Q: What are the two sequences?

A: The target is a PqqD family protein from unclassified candidate division Zixibacteria, possibly just one domain of it: MNNSDKKSPLEREPYSYRVITDNKVFIYKENRLLIMLRNNQAEDFIKKIGELEGPKAQKYMAKLAEELGPGI

The starting binder is a nanobody, numbered sequentially rather than by an antibody scheme: QVQLQESGGGLVQPGGSLRLSCAASGFTFSDYLMRWYRQAPGEEREFVAFIFPDPSIPNYADSVKGRFTISRDNGKNTLYLQMNSLKPEDTAVYFCVANDQRGRSSWGQGTQVTVSS

Co-folded model of the target and the binder:
Amino acid sequence: MNNSDKKSPLEREPYSYRVITDNKVFIYKENRLLIMLRNNQAEDFIKKIGELEGPKAQKYMAKLAEELGPGI
Amino acid sequence: QVQLQESGGGLVQPGGSLRLSCAASGFTFSDYLMRWYRQAPGEEREFVAFIFPDPSIPNYADSVKGRFTISRDNGKNTLYLQMNSLKPEDTAVYFCVANDQRGRSSWGQGTQVTVSS
Repeated sequence: MNNSDKKSPLEREPYSYRVITDNKVFIYKENRLLIMLRNNQAEDFIKKIGELEGPKAQKYMAKLAEELGPGI
Repeated sequence: QVQLQESGGGLVQPGGSLRLSCAASGFTFSDYLMRWYRQAPGEEREFVAFIFPDPSIPNYADSVKGRFTISRDNGKNTLYLQMNSLKPEDTAVYFCVANDQRGRSSWGQGTQVTVSS
């Protein structure tokens, strides 16, 4: 079994984000809005996401959605 | 498909300036996070700066703050890096990087910057 046959849910890249202002960010899963980051959380996200790529960006958004999201 | 072409690299003396450009095509430039990375020989790629499209929000690595300025012209699909007060440790290949809203990266081929007397 090679690695190409064992994609995790994050390898489908289900998370996306939109920066609205420097202190307001939306995070989506499967194009459905899950959370809004405000103030310090948004500022921290902007700094961190700007330096992350690929799977690390997906893991970071997934972690935030789990920690801060509504659980819907 | 994303296409990125860097230019503006060259040889410059310490204390000098260069302006890098990255011409972009094949995507909606105004929707993408744009970044500069650099890589010196034998080193890993190092983050230099990023800029979000709207609102335009720049950020810089500590090693270049106050000396480098990232900017973008969404009307010309071009990313810029103005590099002032250049030092020998700034010598590297500089890469233009485009990121979509899911974090997928596309990389240019790079342009060489050499700071030497």

Q: What does the site look like?

A: It spans the target's strand from Tyr15 to Thr21, with Glu13 and Asp22 in the flanking loops, and a helical stretch from Ile46 to Glu51. A loop through Leu52, Glu53 and Gly54 then leads to a helix carrying Ala57 and Gln58. All structures and binding changes here are computed, not measured. The starting nanobody cannot be placed on the target with confidence.

Q: The first trial is P58T, in CDR2. What happens?

A: The predicted effect is positive, and this becomes the working design. The nanobody now has a defined pose, yet its Thr58 makes no consistent contact with the target, so contacts don't explain the gain. Replacing a rigid proline may let CDR2 settle differently.

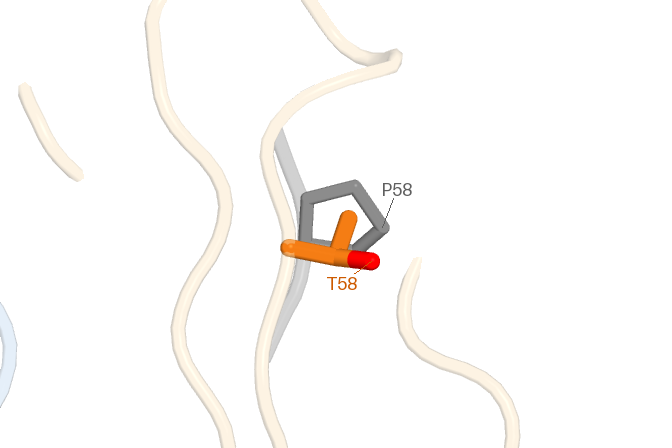
P58T, with the old side chain gray and the new one orange; target residues, blue in these close-ups, are too distant to appear here. These views use one predicted model apiece and draw its polar contacts as dashes; the discussion ignores those that don't recur across predictions.

Q: What about I57F, next door?

A: It is predicted to impair binding severely. The binder's Ile57 rests against the target's Asp22, and with phenylalanine the pose becomes uncertain. The ring may be too bulky for that spot.

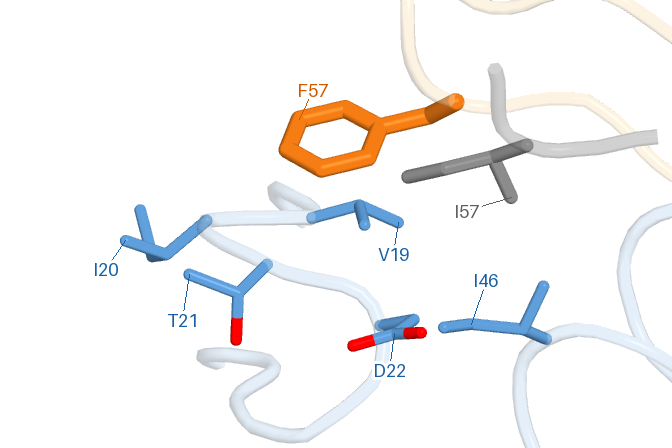
I57F beside the target's Val19 to Asp22 and Ile46.

Q: And D31S, in CDR1?

A: Predicted binding is essentially unchanged, and the substitution is not kept. Neither aspartate nor serine holds a contact with the target, which probably explains why losing the charge matters so little.

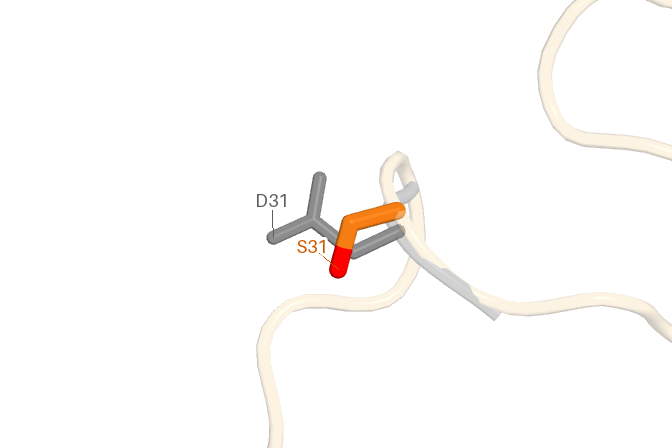
D31S, with no target residue near enough to draw.

Q: How does R102L, in CDR3, fare?

A: It is expected to hurt badly. The binder's Arg102 hydrogen-bonds to the target's Asn31 and Glu13 backbone, lies against Ser16, and bonds through its own backbone to Gln58. Leucine cannot make those side-chain hydrogen bonds, and no reliable pose remains.

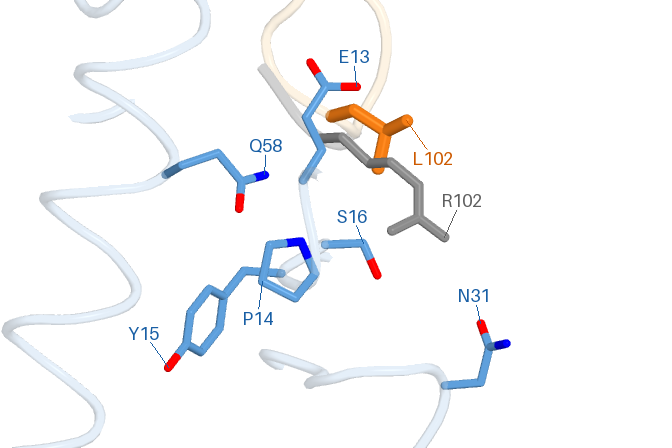
R102L among the target's Glu13 to Ser16, Asn31 and Gln58.

Q: What does F52L do in CDR2?

A: This variant is predicted to bind more weakly. The binder's Phe52 covers a hydrophobic patch formed by the target's Val19, Ile46 and Ile49. Leucine touches Val19 and Thr21 instead, and the pose shifts: the binder's Arg35 moves its hydrogen bonds from the target's Gly50 and Leu52 backbone to that of Ile46. The smaller side chain seems unable to span the patch.

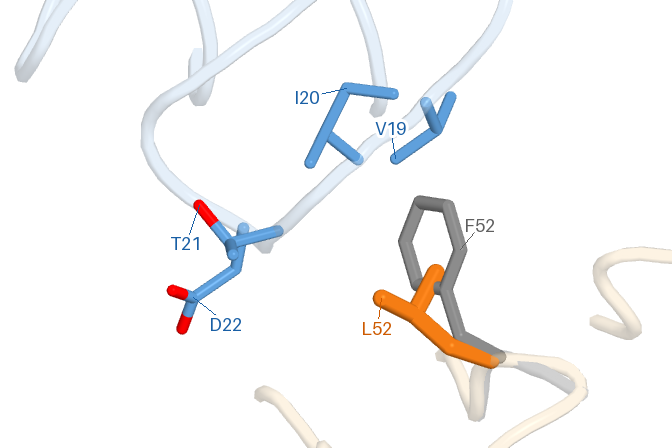
F52L near the target's Val19 to Asp22, with the old binder laid onto the new pose.

Q: What comes of G103N, in CDR3?

A: The predicted effect is neutral, so glycine stays. The binder's Gly103 makes a backbone-to-backbone hydrogen bond with the target's Gly54. Asparagine keeps it, nestles against Tyr17, Ile49 and Ala57, and hydrogen-bonds to Tyr17 and the backbone of Ile49 and Leu52. The binder's Tyr37 also gains a bond to the target's Glu53. The cost of burying a polar group may cancel these gains.

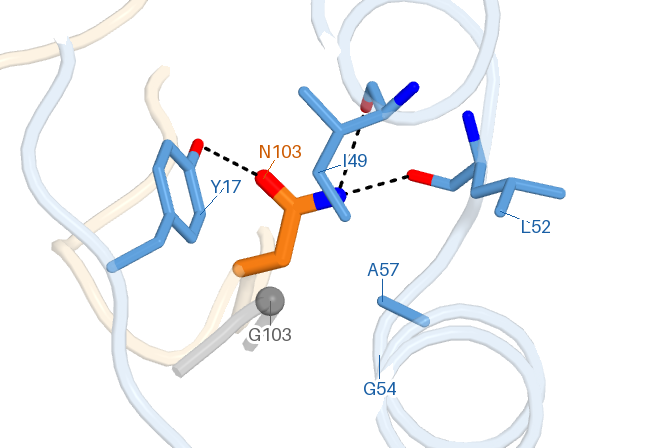
G103N among the target's Tyr17, Ile49, Leu52, Gly54 and Ala57.

Q: How about R102S?

A: It is predicted to impair binding. Arginine's contacts with the target's Glu13, Ser16, Asn31 and Gln58 give way to an uncertain pose. Taken with leucine, this suggests that the position needs both length and hydrogen-bond donors.

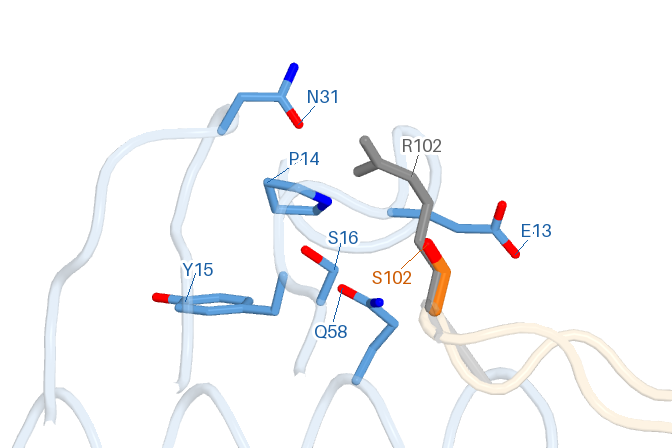
R102S with the target's Glu13 to Ser16, Asn31 and Gln58.

Q: And Q101Y, in the same loop?

A: The predicted effect is negative. The binder's Gln101 pairs backbone to backbone with the target's Tyr17 and also leans against that residue. Tyrosine keeps the hydrogen bond but loses the packing, so its ring may fit poorly along the strand.

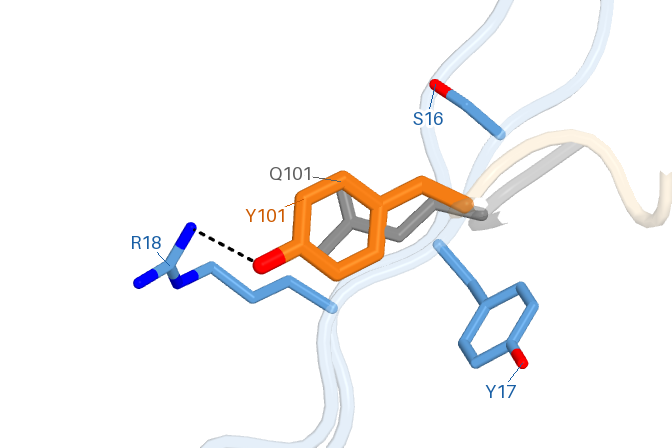
Q101Y beside the target's Ser16, Tyr17 and Arg18.

Q: What happens with F50L, in CDR2?

A: The variant is predicted to bind far more weakly. The binder's Phe50 lies across the target's helix at Lys47, Gly50 and Glu51, and with leucine the placement is no longer trustworthy. A glycine leaves a flat patch on a helix, which a ring probably covers better than a branched chain.

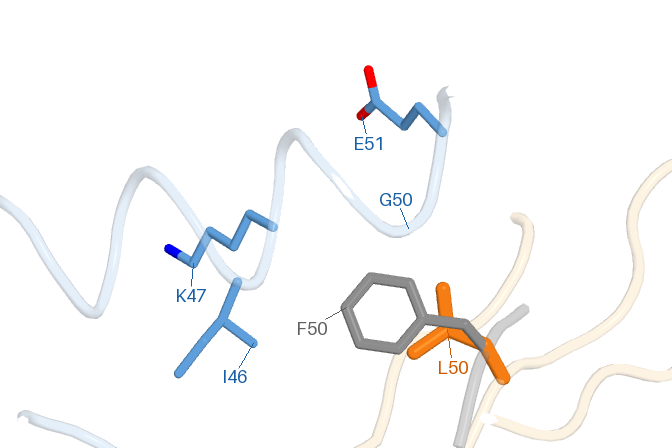
F50L against the target's Ile46, Lys47, Gly50 and Glu51.

Q: What about S105A, in CDR3?

A: It is expected to help greatly, and joins P58T in the working design. The binder's Ser105 only grazes the target's Glu53, whereas alanine sits against it. The binder's Trp107 gains a hydrogen bond to Glu53, and its Asn99 takes over from Arg35 in bonding to the target's Leu52 backbone, though Phe50 loses touch with the target's Glu51. Removing the hydroxyl may let CDR3 seat more closely on this loop.

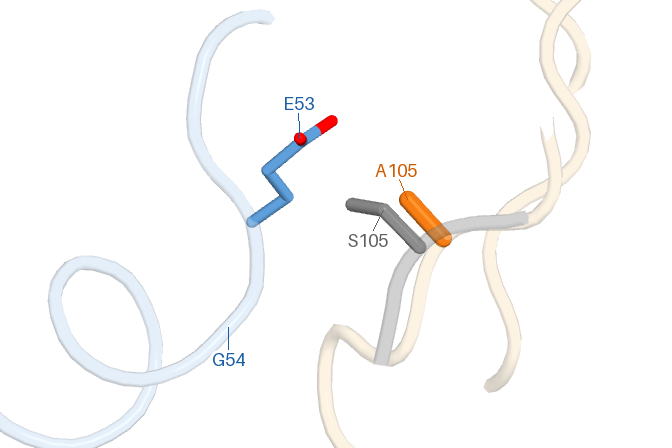
S105A next to the target's Glu53 and Gly54.

Q: How does L33Y, in CDR1, turn out?

A: The predicted effect is strongly negative. The binder's Leu33 touches the target's Gly50, and tyrosine leaves the complex without a dependable pose. There is probably too little room here for the longer, rigid side chain.

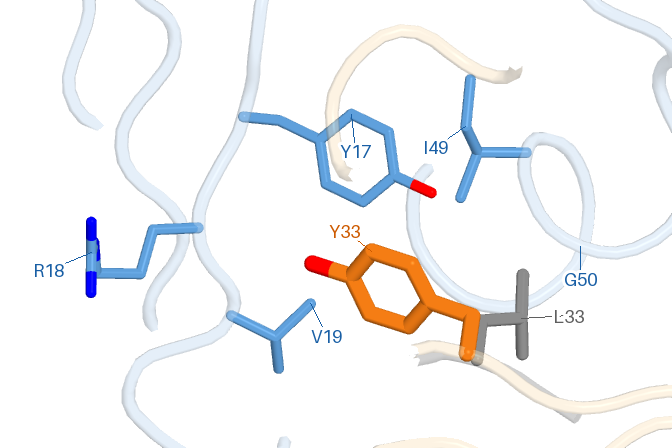
L33Y near the target's Tyr17 to Val19, Ile49 and Gly50.

Q: What does R104K do in CDR3?

A: It is expected to hurt. The binder's Arg104 lies along the target's Glu13 and forms a salt bridge with it. Lysine hardly reaches Glu13, and the binder's Trp107 loses its hydrogen bond to the target's Glu53. Charge alone seems insufficient without arginine's reach and broad guanidinium group.

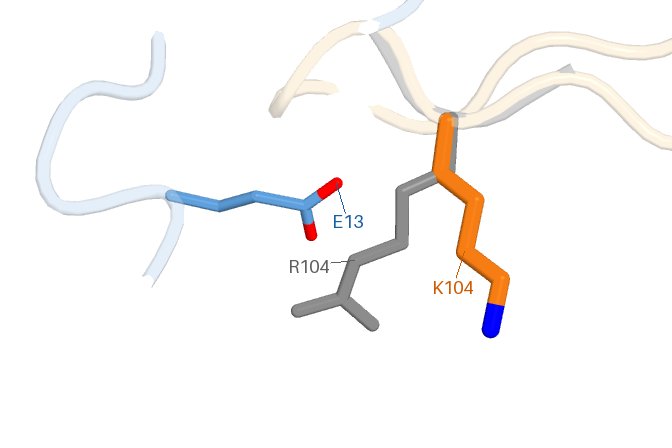
R104K with the target's Glu13.

Q: And G103Q?

A: This design is predicted to bind more weakly. Glutamine keeps glycine's bond to the target's Gly54, adds the same contacts as asparagine, and touches Glu53 too. Elsewhere, the binder's Leu33 leaves the target's Gly50, while Asn99 and Trp107 lose their bonds to the target's Leu52 and Glu53. The longer side chain may wedge the surfaces apart, although asparagine's trial lacks Ala105, so the comparison is imperfect.

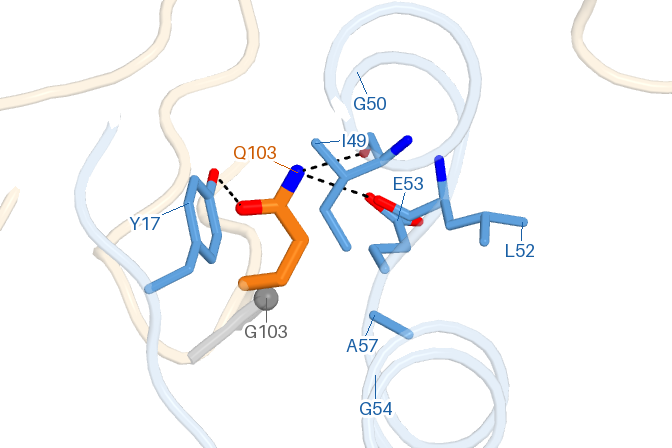
G103Q among the target's Tyr17, Ile49, Gly50, Leu52 to Gly54 and Ala57.

Q: What is the result of A105T?

A: It is predicted to impair binding sharply. Threonine trades alanine's contact with the target's Glu53 for a hydrogen bond to the Gly54 backbone. The binder's Arg35 gives up its salt bridge with Glu53 and bonds to the target's Glu51 and Leu52 backbone instead. The binder's Phe50 regains the target's Glu51, but Leu33 and Asn99 lose their contacts with Gly50 and Leu52. Alongside serine, this suggests that the position prefers something small and nonpolar.

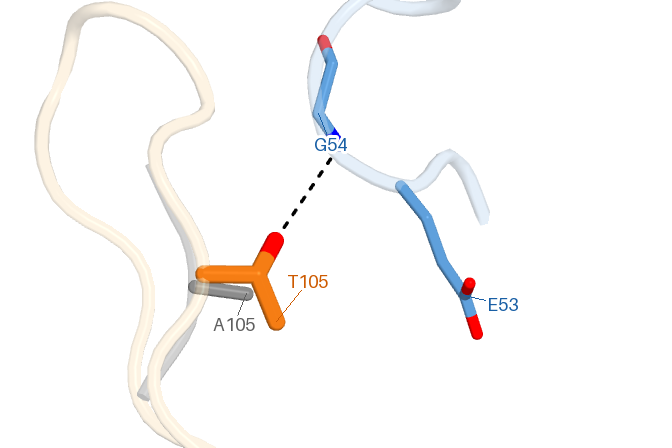
A105T beside the target's Glu53 and Gly54.

Q: How does F52K fare?

A: The predicted effect is negative, and large. In the working design, the binder's Phe52 sits on the target's Tyr17, Val19 and Ile46; with lysine, no convincing pose emerges. A charge on this hydrophobic patch is probably costlier than leucine's incomplete coverage.

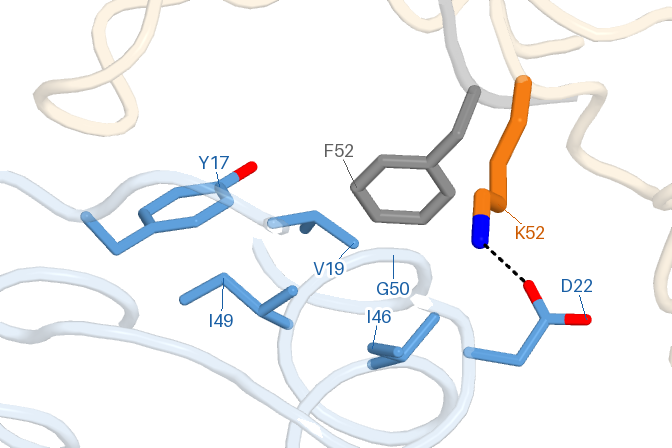
F52K near the target's Tyr17, Val19, Asp22, Ile46, Ile49 and Gly50.

Q: And I57Q?

A: It is expected to hurt substantially. The binder's Ile57 now contacts the target's Ile46 as well as Asp22, and glutamine leaves the pose unresolved. Since both a polar chain and an aromatic ring do poorly, a compact aliphatic residue seems to suit this spot.

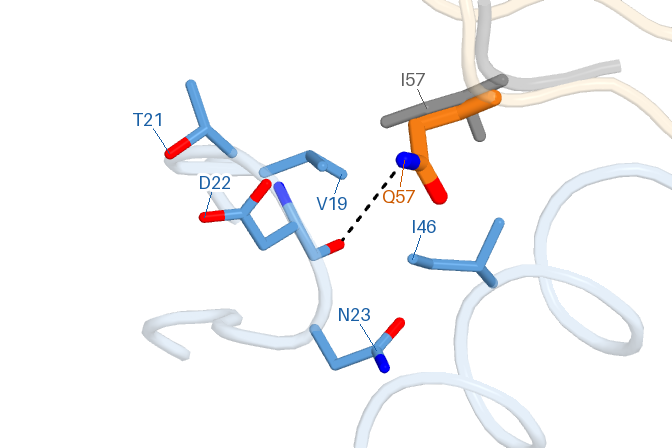
I57Q near the target's Val19, Thr21 to Asn23 and Ile46.

Q: Which design is best overall?

A: P58T/S105A, which has a confidently modelled interface and is predicted to bind much more tightly than the start: QVQLQESGGGLVQPGGSLRLSCAASGFTFSDYLMRWYRQAPGEEREFVAFIFPDPSITNYADSVKGRFTISRDNGKNTLYLQMNSLKPEDTAVYFCVANDQRGRASWGQGTQVTVSS

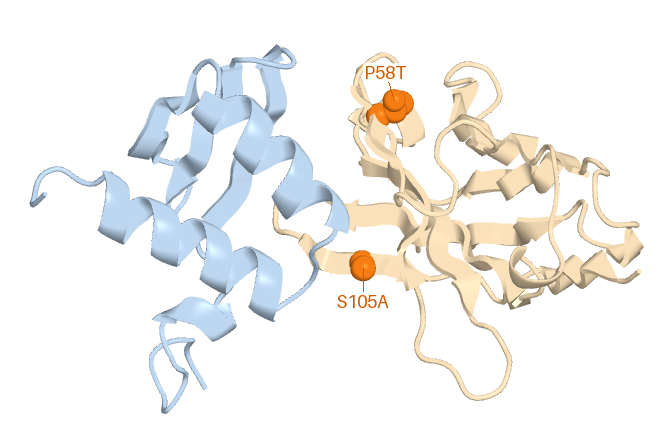
The final complex, with the target pale blue, the binder pale orange and the side chains changed by P58T/S105A as orange spheres.

Q: What does this target want from a binder?

A: The predictions favor a closely fitted hydrophobic face over the target's strand and helix. On the binder, that means aromatic Phe50 over the target's Gly50, aromatic Phe52 on Tyr17, Val19 and Ile46, and aliphatic Leu33 and Ile57 alongside.

In CDR3, they favor arginine at 102 and 104, both reaching the target's Glu13, with Gln101 and Gly103 making backbone bonds to the target's Tyr17 and Gly54. Small, nonpolar Ala105 fits against the target's Glu53, which the binder's Arg35 and Trp107 also hold, though those two are never varied. Threonine is preferred to proline at binder position 58, despite making no steady contact.

They disfavor shrinking either phenylalanine, a charge at binder position 52, rings at 33, 57 or 101, glutamine at 57 or 103, shorter replacements for the CDR3 arginines, and a hydroxyl at 105. Extra contacts at one position need not improve predicted binding, especially when neighboring residues lose theirs.